Engineer: The target is an HPt domain-containing protein from Actibacterium atlanticum. Its site is mostly helical, with flanking loops, and our starting design is a 67-residue minibinder.

Target: MLWLEDEPLHLDPERMAGFYVDLGEAQAQVAMARSMSALRRKLGRAAMHNANENWNSLARTARSIATIADPLGLSSLSAVARDVARTAEAEDHVALAATMARLERVSDRSFKMMSQMQHF

Starting binder: MDEIIREYEGLSREEKAEVLAEVFAEGAELFQYLYRQGKDLDPDAGRKVKKVMRRQFEKVVREFAAR

Backbone model:
Amino acid sequence: MLWLEDEPLHLDPERMAGFYVDLGEAQAQVAMARSMSALRRKLGRAAMHNANENWNSLARTARSIATIADPLGLSSLSAVARDVARTAEAEDHVALAATMARLERVSDRSFKMMSQMQHF
Amino acid sequence: MDEIIREYEGLSREEKAEVLAEVFAEGAELFQYLYRQGKDLDPDAGRKVKKVMRRQFEKVVREFAAR
Repeated sequence: MLWLEDEPLHLDPERMAGFYVDLGEAQAQVAMARSMSALRRKLGRAAMHNANENWNSLARTARSIATIADPLGLSSLSAVARDVARTAEAEDHVALAATMARLERVSDRSFKMMSQMQHF
Repeated sequence: MDEIIREYEGLSREEKAEVLAEVFAEGAELFQYLYRQGKDLDPDAGRKVKKVMRRQFEKVVREFAAR
């Protein structure tokens, strides 16, 4: 089994539901859109930090991604972002390359899923 | 649809959370199925996901409202 390309995408529907109920439909839609935009910007920064070998900045950015993703119920994105932070801090370049590739794939899938579910 | 939304708005916080959790689970399930089939980029994929989510919303709201 390939550990990288076939990883299931996990969503926490109870946590996502709580987000929507607590804010109400209209405000939740706005906040979700804002959060997704912030995640896209931070993923771009993470890629830049990785390319520039700025490991401390990469780790901070990855933790920020996880902090945004967790309350939205984007569990897989949060988990892989934490893995990027951990491998960047350890300066384990082989593991870091793998976790960065996972981050890119998981985030792309998460964005596609959320786009298809928004405004149902 | 306006009627179903009014019924939803009348539910308790816990009932609303249960409704939406089932809706999001249903949408995520179909997305993952389409993704595994290589159909997530089909032009109608988003429409299909939203359609099952709306049907689930109506179904679960009506189940609570009928109590």

Analyst: Every structure and binding outcome here is predicted, not measured.

Engineer: Should I expect changing the binder's Ala21 to Gly, Gln32 to Lys and Arg54 to Glu to leave binding intact, or alter it?

Analyst: Alter it, much for the worse, with no reliable pose predicted. In helix 2, Ala21 originally touches target Glu14, and Gln32 hydrogen-bonds to target Arg109 and the Leu9 backbone. Arg54, in helix 3, lies against target Phe120. The blame can't be apportioned.

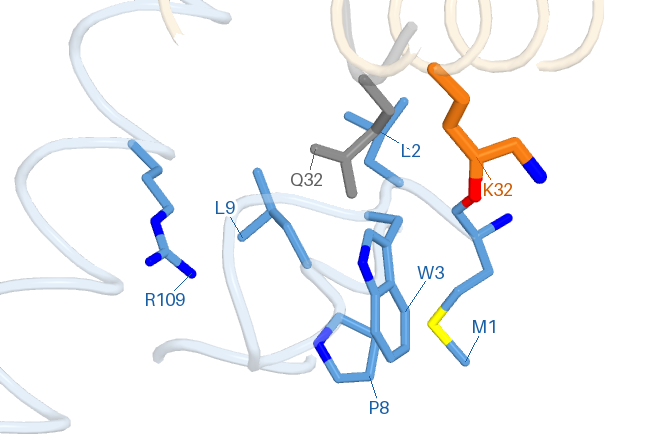
Gln32 to Lys near target Leu9 and Arg109, with the old side chain gray, the new one orange and target residues blue. Here and below, any dashes link polar atoms that lie close in one sampled model; the text follows the consensus of the predictions, so the two can differ.

Engineer: Would Leu20 to Val bind any differently from the starting design?

Analyst: Yes, far more weakly in the prediction, with no dependable placement. Leu20, in helix 2, rests on target Ala17 and Tyr20. Valine is shorter and less suited to helices, and either could matter.

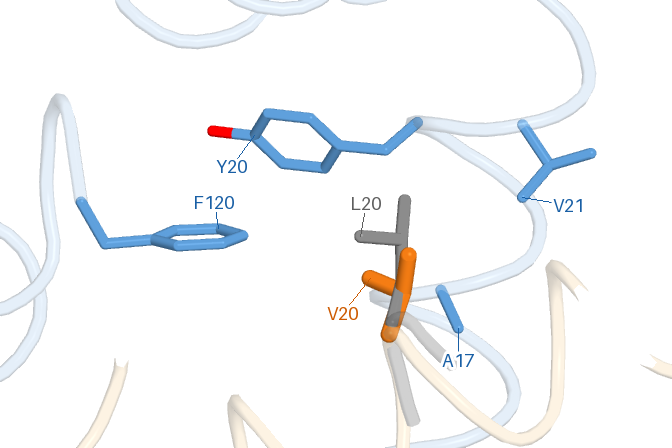
Leu20 to Val beside target Ala17 and Tyr20.

Engineer: Would Ala17 to Arg be a step backward for this binder?

Analyst: No, a predicted step forward, making it the best design so far. This helix 2 alanine only grazes the target. Arginine reaches target Gly18 and Val21 and forms a salt bridge with Asp22, so length and positive charge probably both help.

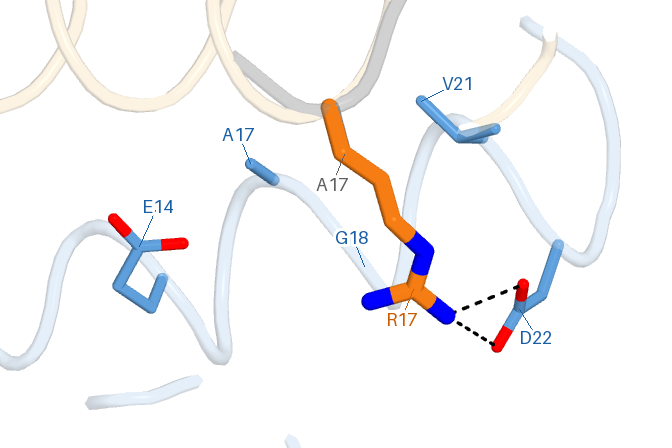
Binder Ala17 to Arg with target Gly18, Val21 and Asp22.

Engineer: Against that design, does a mutant with Arg13 to Asn, Tyr35 to Gly and Met53 to Trp bind better?

Analyst: No, predicted binding declines steeply, leaving no trustworthy pose. Beforehand, Arg13 pairs with target Asp22, Tyr35 leans on target Arg109, and Met53 fits against target Met117 and Phe120. Lost charge, a loosened helix or excess bulk could each contribute.

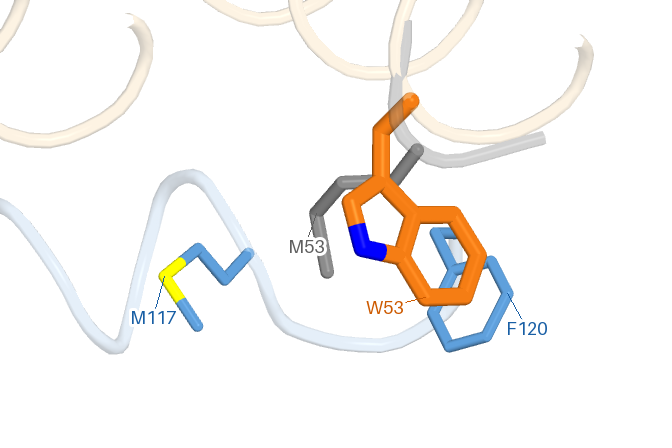
Met53 to Trp, overlaid on the earlier pose, with target Met117 and Phe120.

Engineer: If we changed Arg17 to Asp, should we expect improvement?

Analyst: No, expect a large decline and no credible pose. A short acid replaces the partner of target Asp22 and probably repels it.

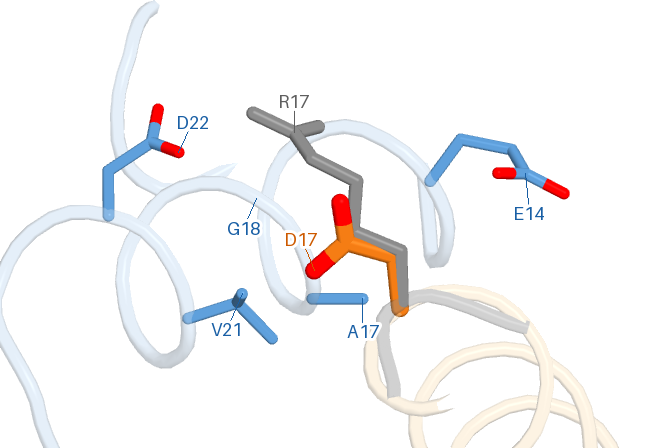
Arg17 to Asp, overlaid on the earlier pose, near target Val21 and Asp22.

Engineer: Should Arg13 to Lys, Asp40 to Glu and Gly46 to Ile leave binding intact?

Analyst: No, predicted binding worsens. Lys13 still touches target Val21 but loses the Asp22 salt bridge, and loop residue 40 loses its backbone hydrogen bond to target Gln116. Ile46 now meets that glutamine, apparently without compensating.

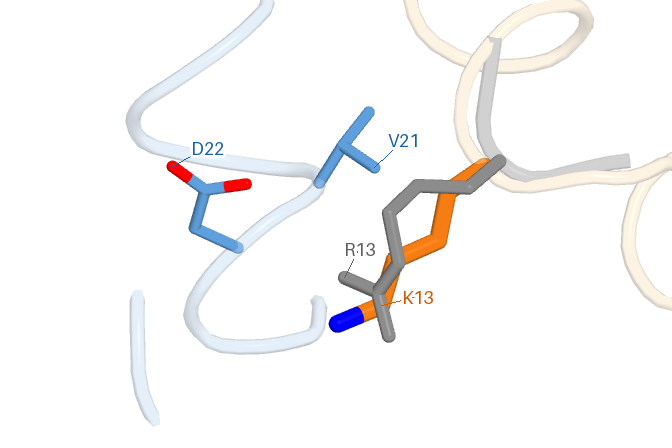
Arg13 to Lys beside target Val21 and Asp22.

Engineer: Would Val49 to Ile bind any differently from the best design so far?

Analyst: No, essentially no differently in the prediction, so valine stays. Both side chains sit against target Gln116 and Met117 from helix 3, and the extra carbon finds no new partner.

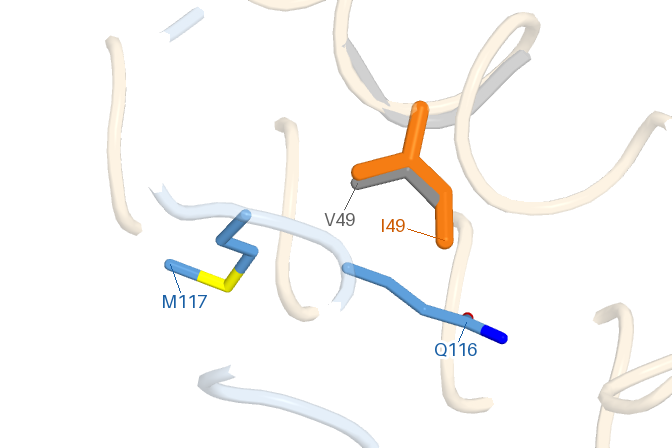
Val49 to Ile with target Gln116 and Met117.

Engineer: Would Gly10 to Lys, Gln32 to Asn and Leu41 to Asp be a step backward?

Analyst: No, a predicted step forward, and all three carry on. In the loop, Asp41 turns a simple contact with target Lys112 into a salt bridge, a plausible but unisolated cause. Asn32 keeps the hydrogen bond to the target's Leu9 backbone, while position 10, in helix 1, makes no lasting contact.

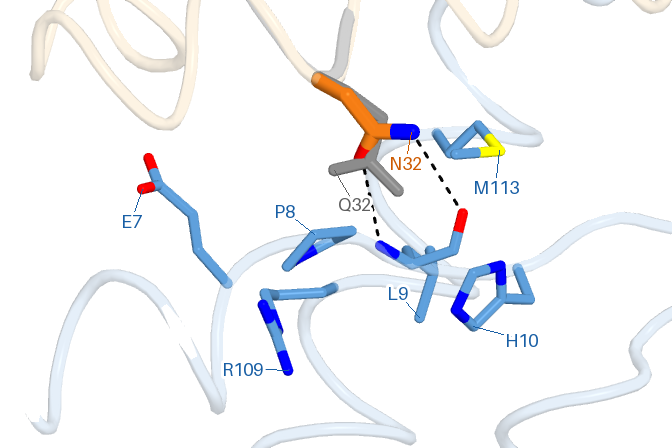
Gln32 to Asn near target Pro8, Leu9 and Arg109.

Engineer: Compared with this new best, do Asp40 to Ala, Gly46 to Ala and Val49 to Ile improve binding?

Analyst: No, predicted binding is on a par, so they aren't kept. Ala40 gives up a salt bridge to target Lys112 but retains its backbone bond to target Gln116. Ala46 settles against that glutamine, and Ile49 keeps valine's partners.

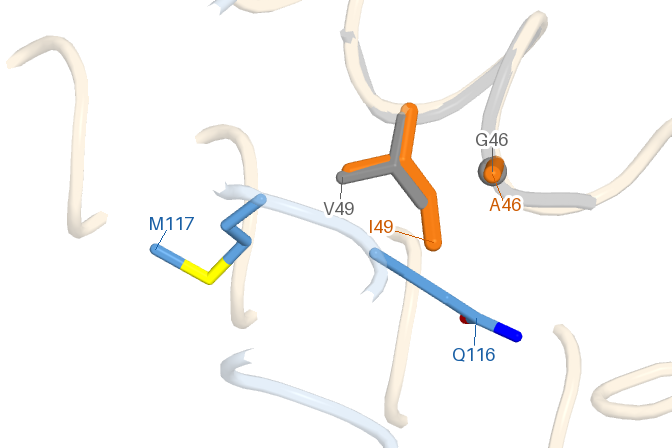
Val49 to Ile and Gly46 to Ala beside target Gln116 and Met117.

Engineer: If we introduced Asp40 to Tyr, Gly46 to Leu and Phe57 to Val, should the binder improve?

Analyst: No, expect a sharp decline. Tyr40 touches target Lys112 but loses both the salt bridge and the backbone bond. Leu46 meets target Gln116 as binder Val49 loses it, which suggests crowding. Val57 still reaches target Phe120, though with less surface to offer.

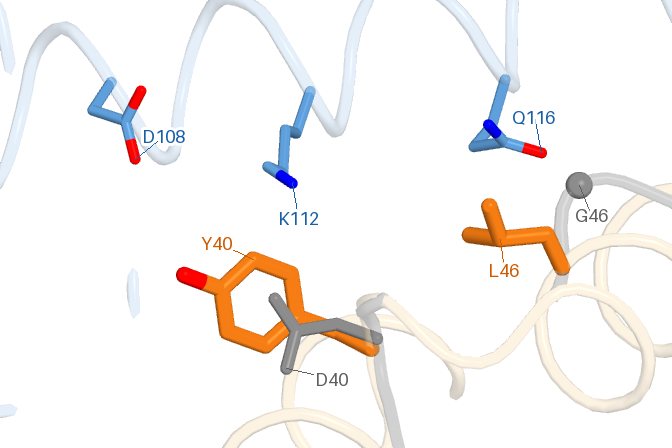
Asp40 to Tyr and Gly46 to Leu near target Lys112 and Gln116.

Engineer: Should I expect Leu20 to Val to leave binding intact in the current design?

Analyst: No, it is again predicted to be worse, though less drastically. Valine keeps target Ala17 and adds Val21, so the contacts alone don't explain the loss.

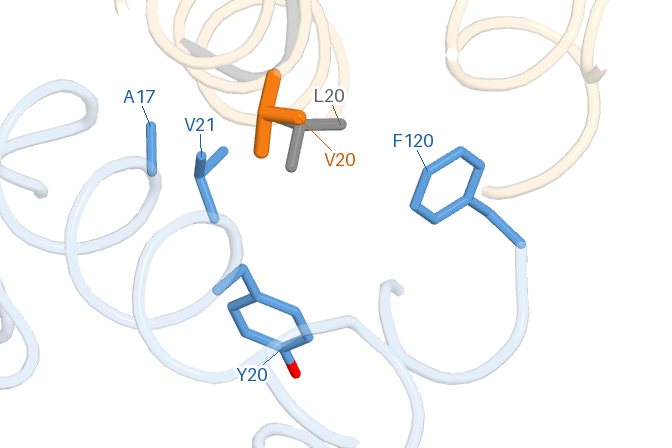
Leu20 to Val with target Ala17, Tyr20 and Val21.

Engineer: Would a mutant with Leu20 to Glu, Phe31 to Gln and Asn32 to His bind any differently?

Analyst: Yes, far more weakly by prediction, with no convincing pose. Polar groups replace Leu20, on target Ala17, and Phe31, which spans target Lys112, Met113 and Gln116, probably spoiling nonpolar packing. His32 may also disturb the bond to target Leu9.

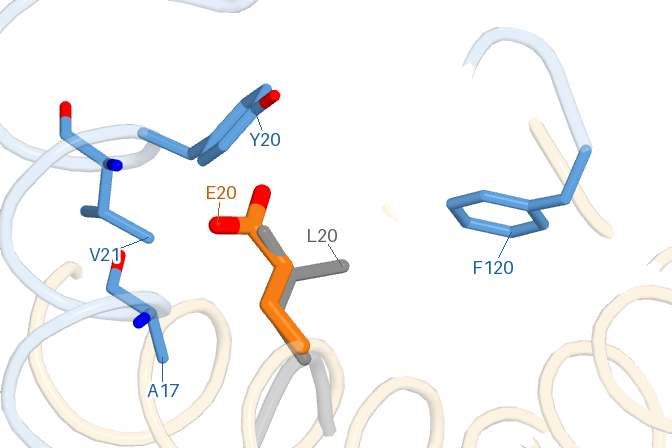
Leu20 to Glu, overlaid on the earlier pose, near target Ala17 and Tyr20.

Engineer: Would Arg17 to Lys, Arg36 to Ala and Asp42 to Ser be a step backward?

Analyst: No, the prediction is more like standing still, and none is adopted. Lys17 reproduces arginine's contacts, including the bridge to target Asp22, suggesting either long cation serves. Positions 36 and 42 have no steady partner before or after.

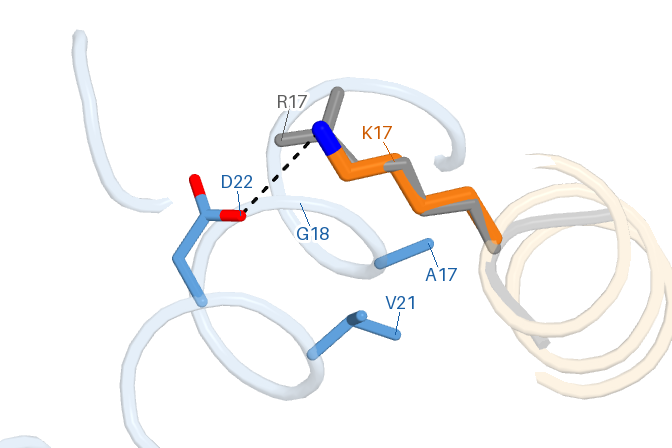
Arg17 to Lys with target Gly18, Val21 and Asp22.

Engineer: Does a mutant with Arg13 to Gln, Phe24 to Asn and Asn32 to Thr improve on the best design so far?

Analyst: No, predicted binding falls a long way, and the pose becomes uncertain. Phe24, in helix 2, nestles among target Pro13, Met16, Ala17, Tyr20 and Met117, a largely nonpolar patch that a small amide probably fills poorly. Gln13 lacks the charge to pair with target Asp22, and Thr32 may miss the target's Leu9 backbone, so any of the three could contribute.

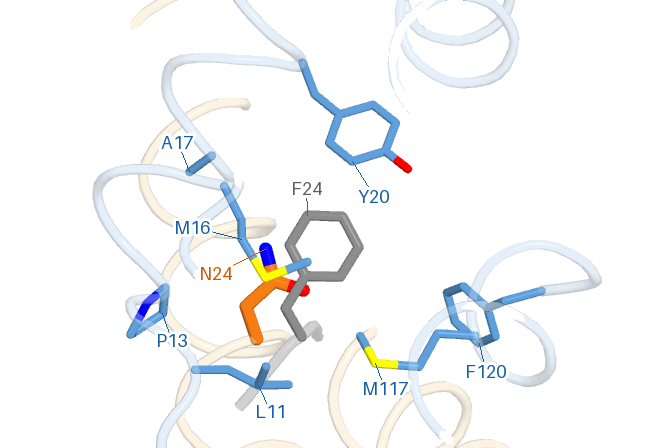
Phe24 to Asn among target Pro13, Met16, Ala17, Tyr20 and Met117.

Engineer: If we changed the binder's Glu14 to Arg, should we expect improvement?

Analyst: No, expect no meaningful difference, so glutamate stays. Neither side chain at this helix 2 position consistently engages the target.

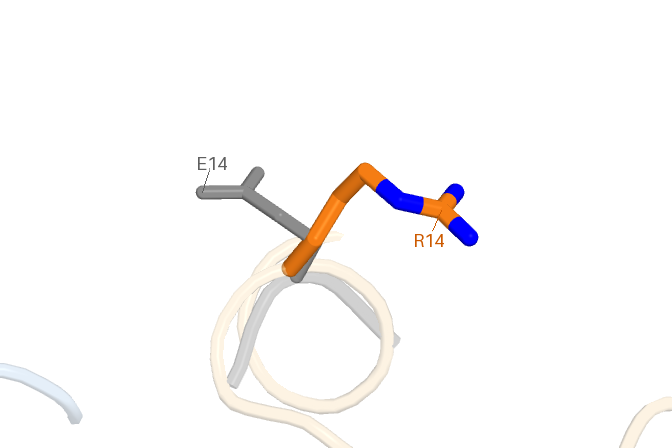
Binder Glu14 to Arg, with no target residue near enough to draw.

Engineer: Should I expect Tyr35 to Glu, Asp40 to Ala and Gln56 to Leu to leave binding intact, or alter it?

Analyst: Alter it, for the better, in the prediction, and all three are kept. Glu35, in helix 2, stays against target Arg109 and adds a salt bridge, while binder Phe31 gains target Leu9 and Arg109. Ala40 loses target Lys112 but keeps its backbone bond, and Leu56 makes no steady contact. The new bridge may be responsible, though no mutant isolates it.

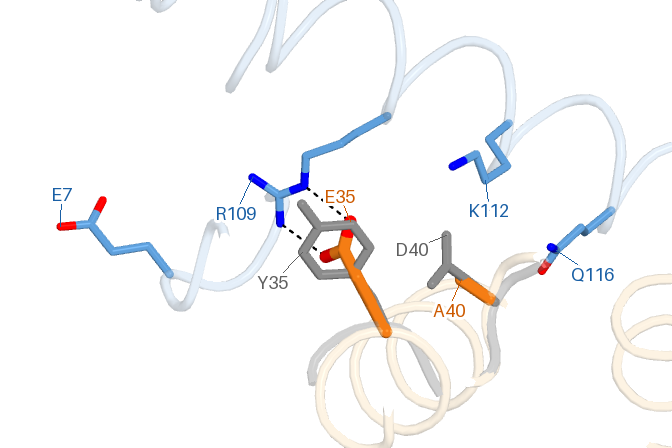
Tyr35 to Glu and Asp40 to Ala near target Arg109, Lys112 and Gln116.

Engineer: Would a mutant with Phe31 to Asp, Asp41 to Gln and Arg54 to Tyr bind any differently from that design?

Analyst: Yes, it is predicted to bind more weakly. Asp31 bridges to target Arg109 and still touches Met113, but sheds most of the ring's packing. Gln41 loses the bridge to target Lys112, though binder Glu35 picks one up, and Tyr54 stays on target Phe120. The new charge pairs apparently don't cover the losses.

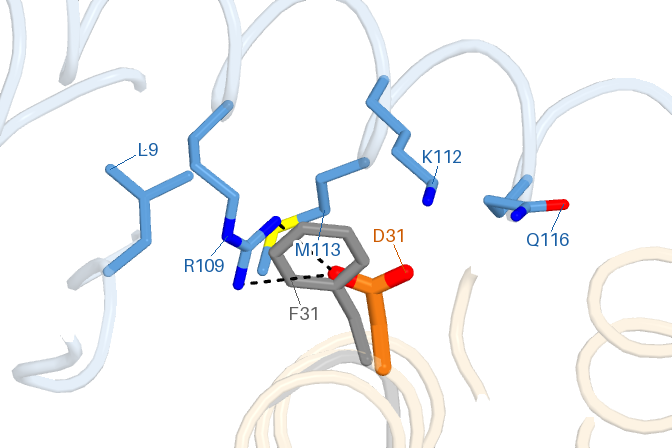
Phe31 to Asp among target Leu9, Arg109, Lys112, Met113 and Gln116.

Engineer: Which design is best overall?

Analyst: The one carrying Gly10 to Lys, Ala17 to Arg, Gln32 to Asn, Tyr35 to Glu, Asp40 to Ala, Leu41 to Asp and Gln56 to Leu. It is predicted to bind far better than the start.

Final binder: MDEIIREYEKLSREEKREVLAEVFAEGAELFNYLERQGKADDPDAGRKVKKVMRRLFEKVVREFAAR

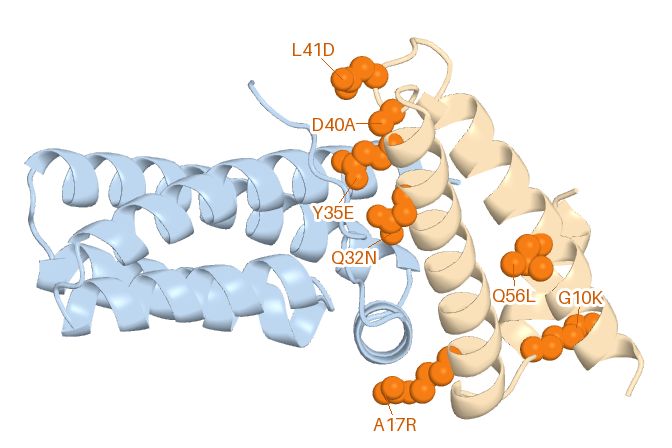
The final complex, target pale blue and binder pale orange, with side chains that differ from the start as orange spheres.

Engineer: What does this target want from a binder?

Analyst: The predictions favor a nonpolar center edged with complementary charges. In helix 2, Leu20 covers target Ala17, Phe24 spans target Pro13, Met16 and Tyr20, and Phe31 lies around target Met113. In helix 3, Val49, Met53 and Phe57 cover target Met117 and Phe120.

At the edges, they favor Arg13 and a long cation at 17 facing target Asp22, acids at 35 and 41 facing target Arg109 and Lys112, and an amide at 32 for the target's Leu9 backbone. They disfavor an acid at 17 and valine at 20. Polar replacements for Phe24 or Phe31 and bulk at 46 also look unfavorable, though that evidence comes only from combined changes.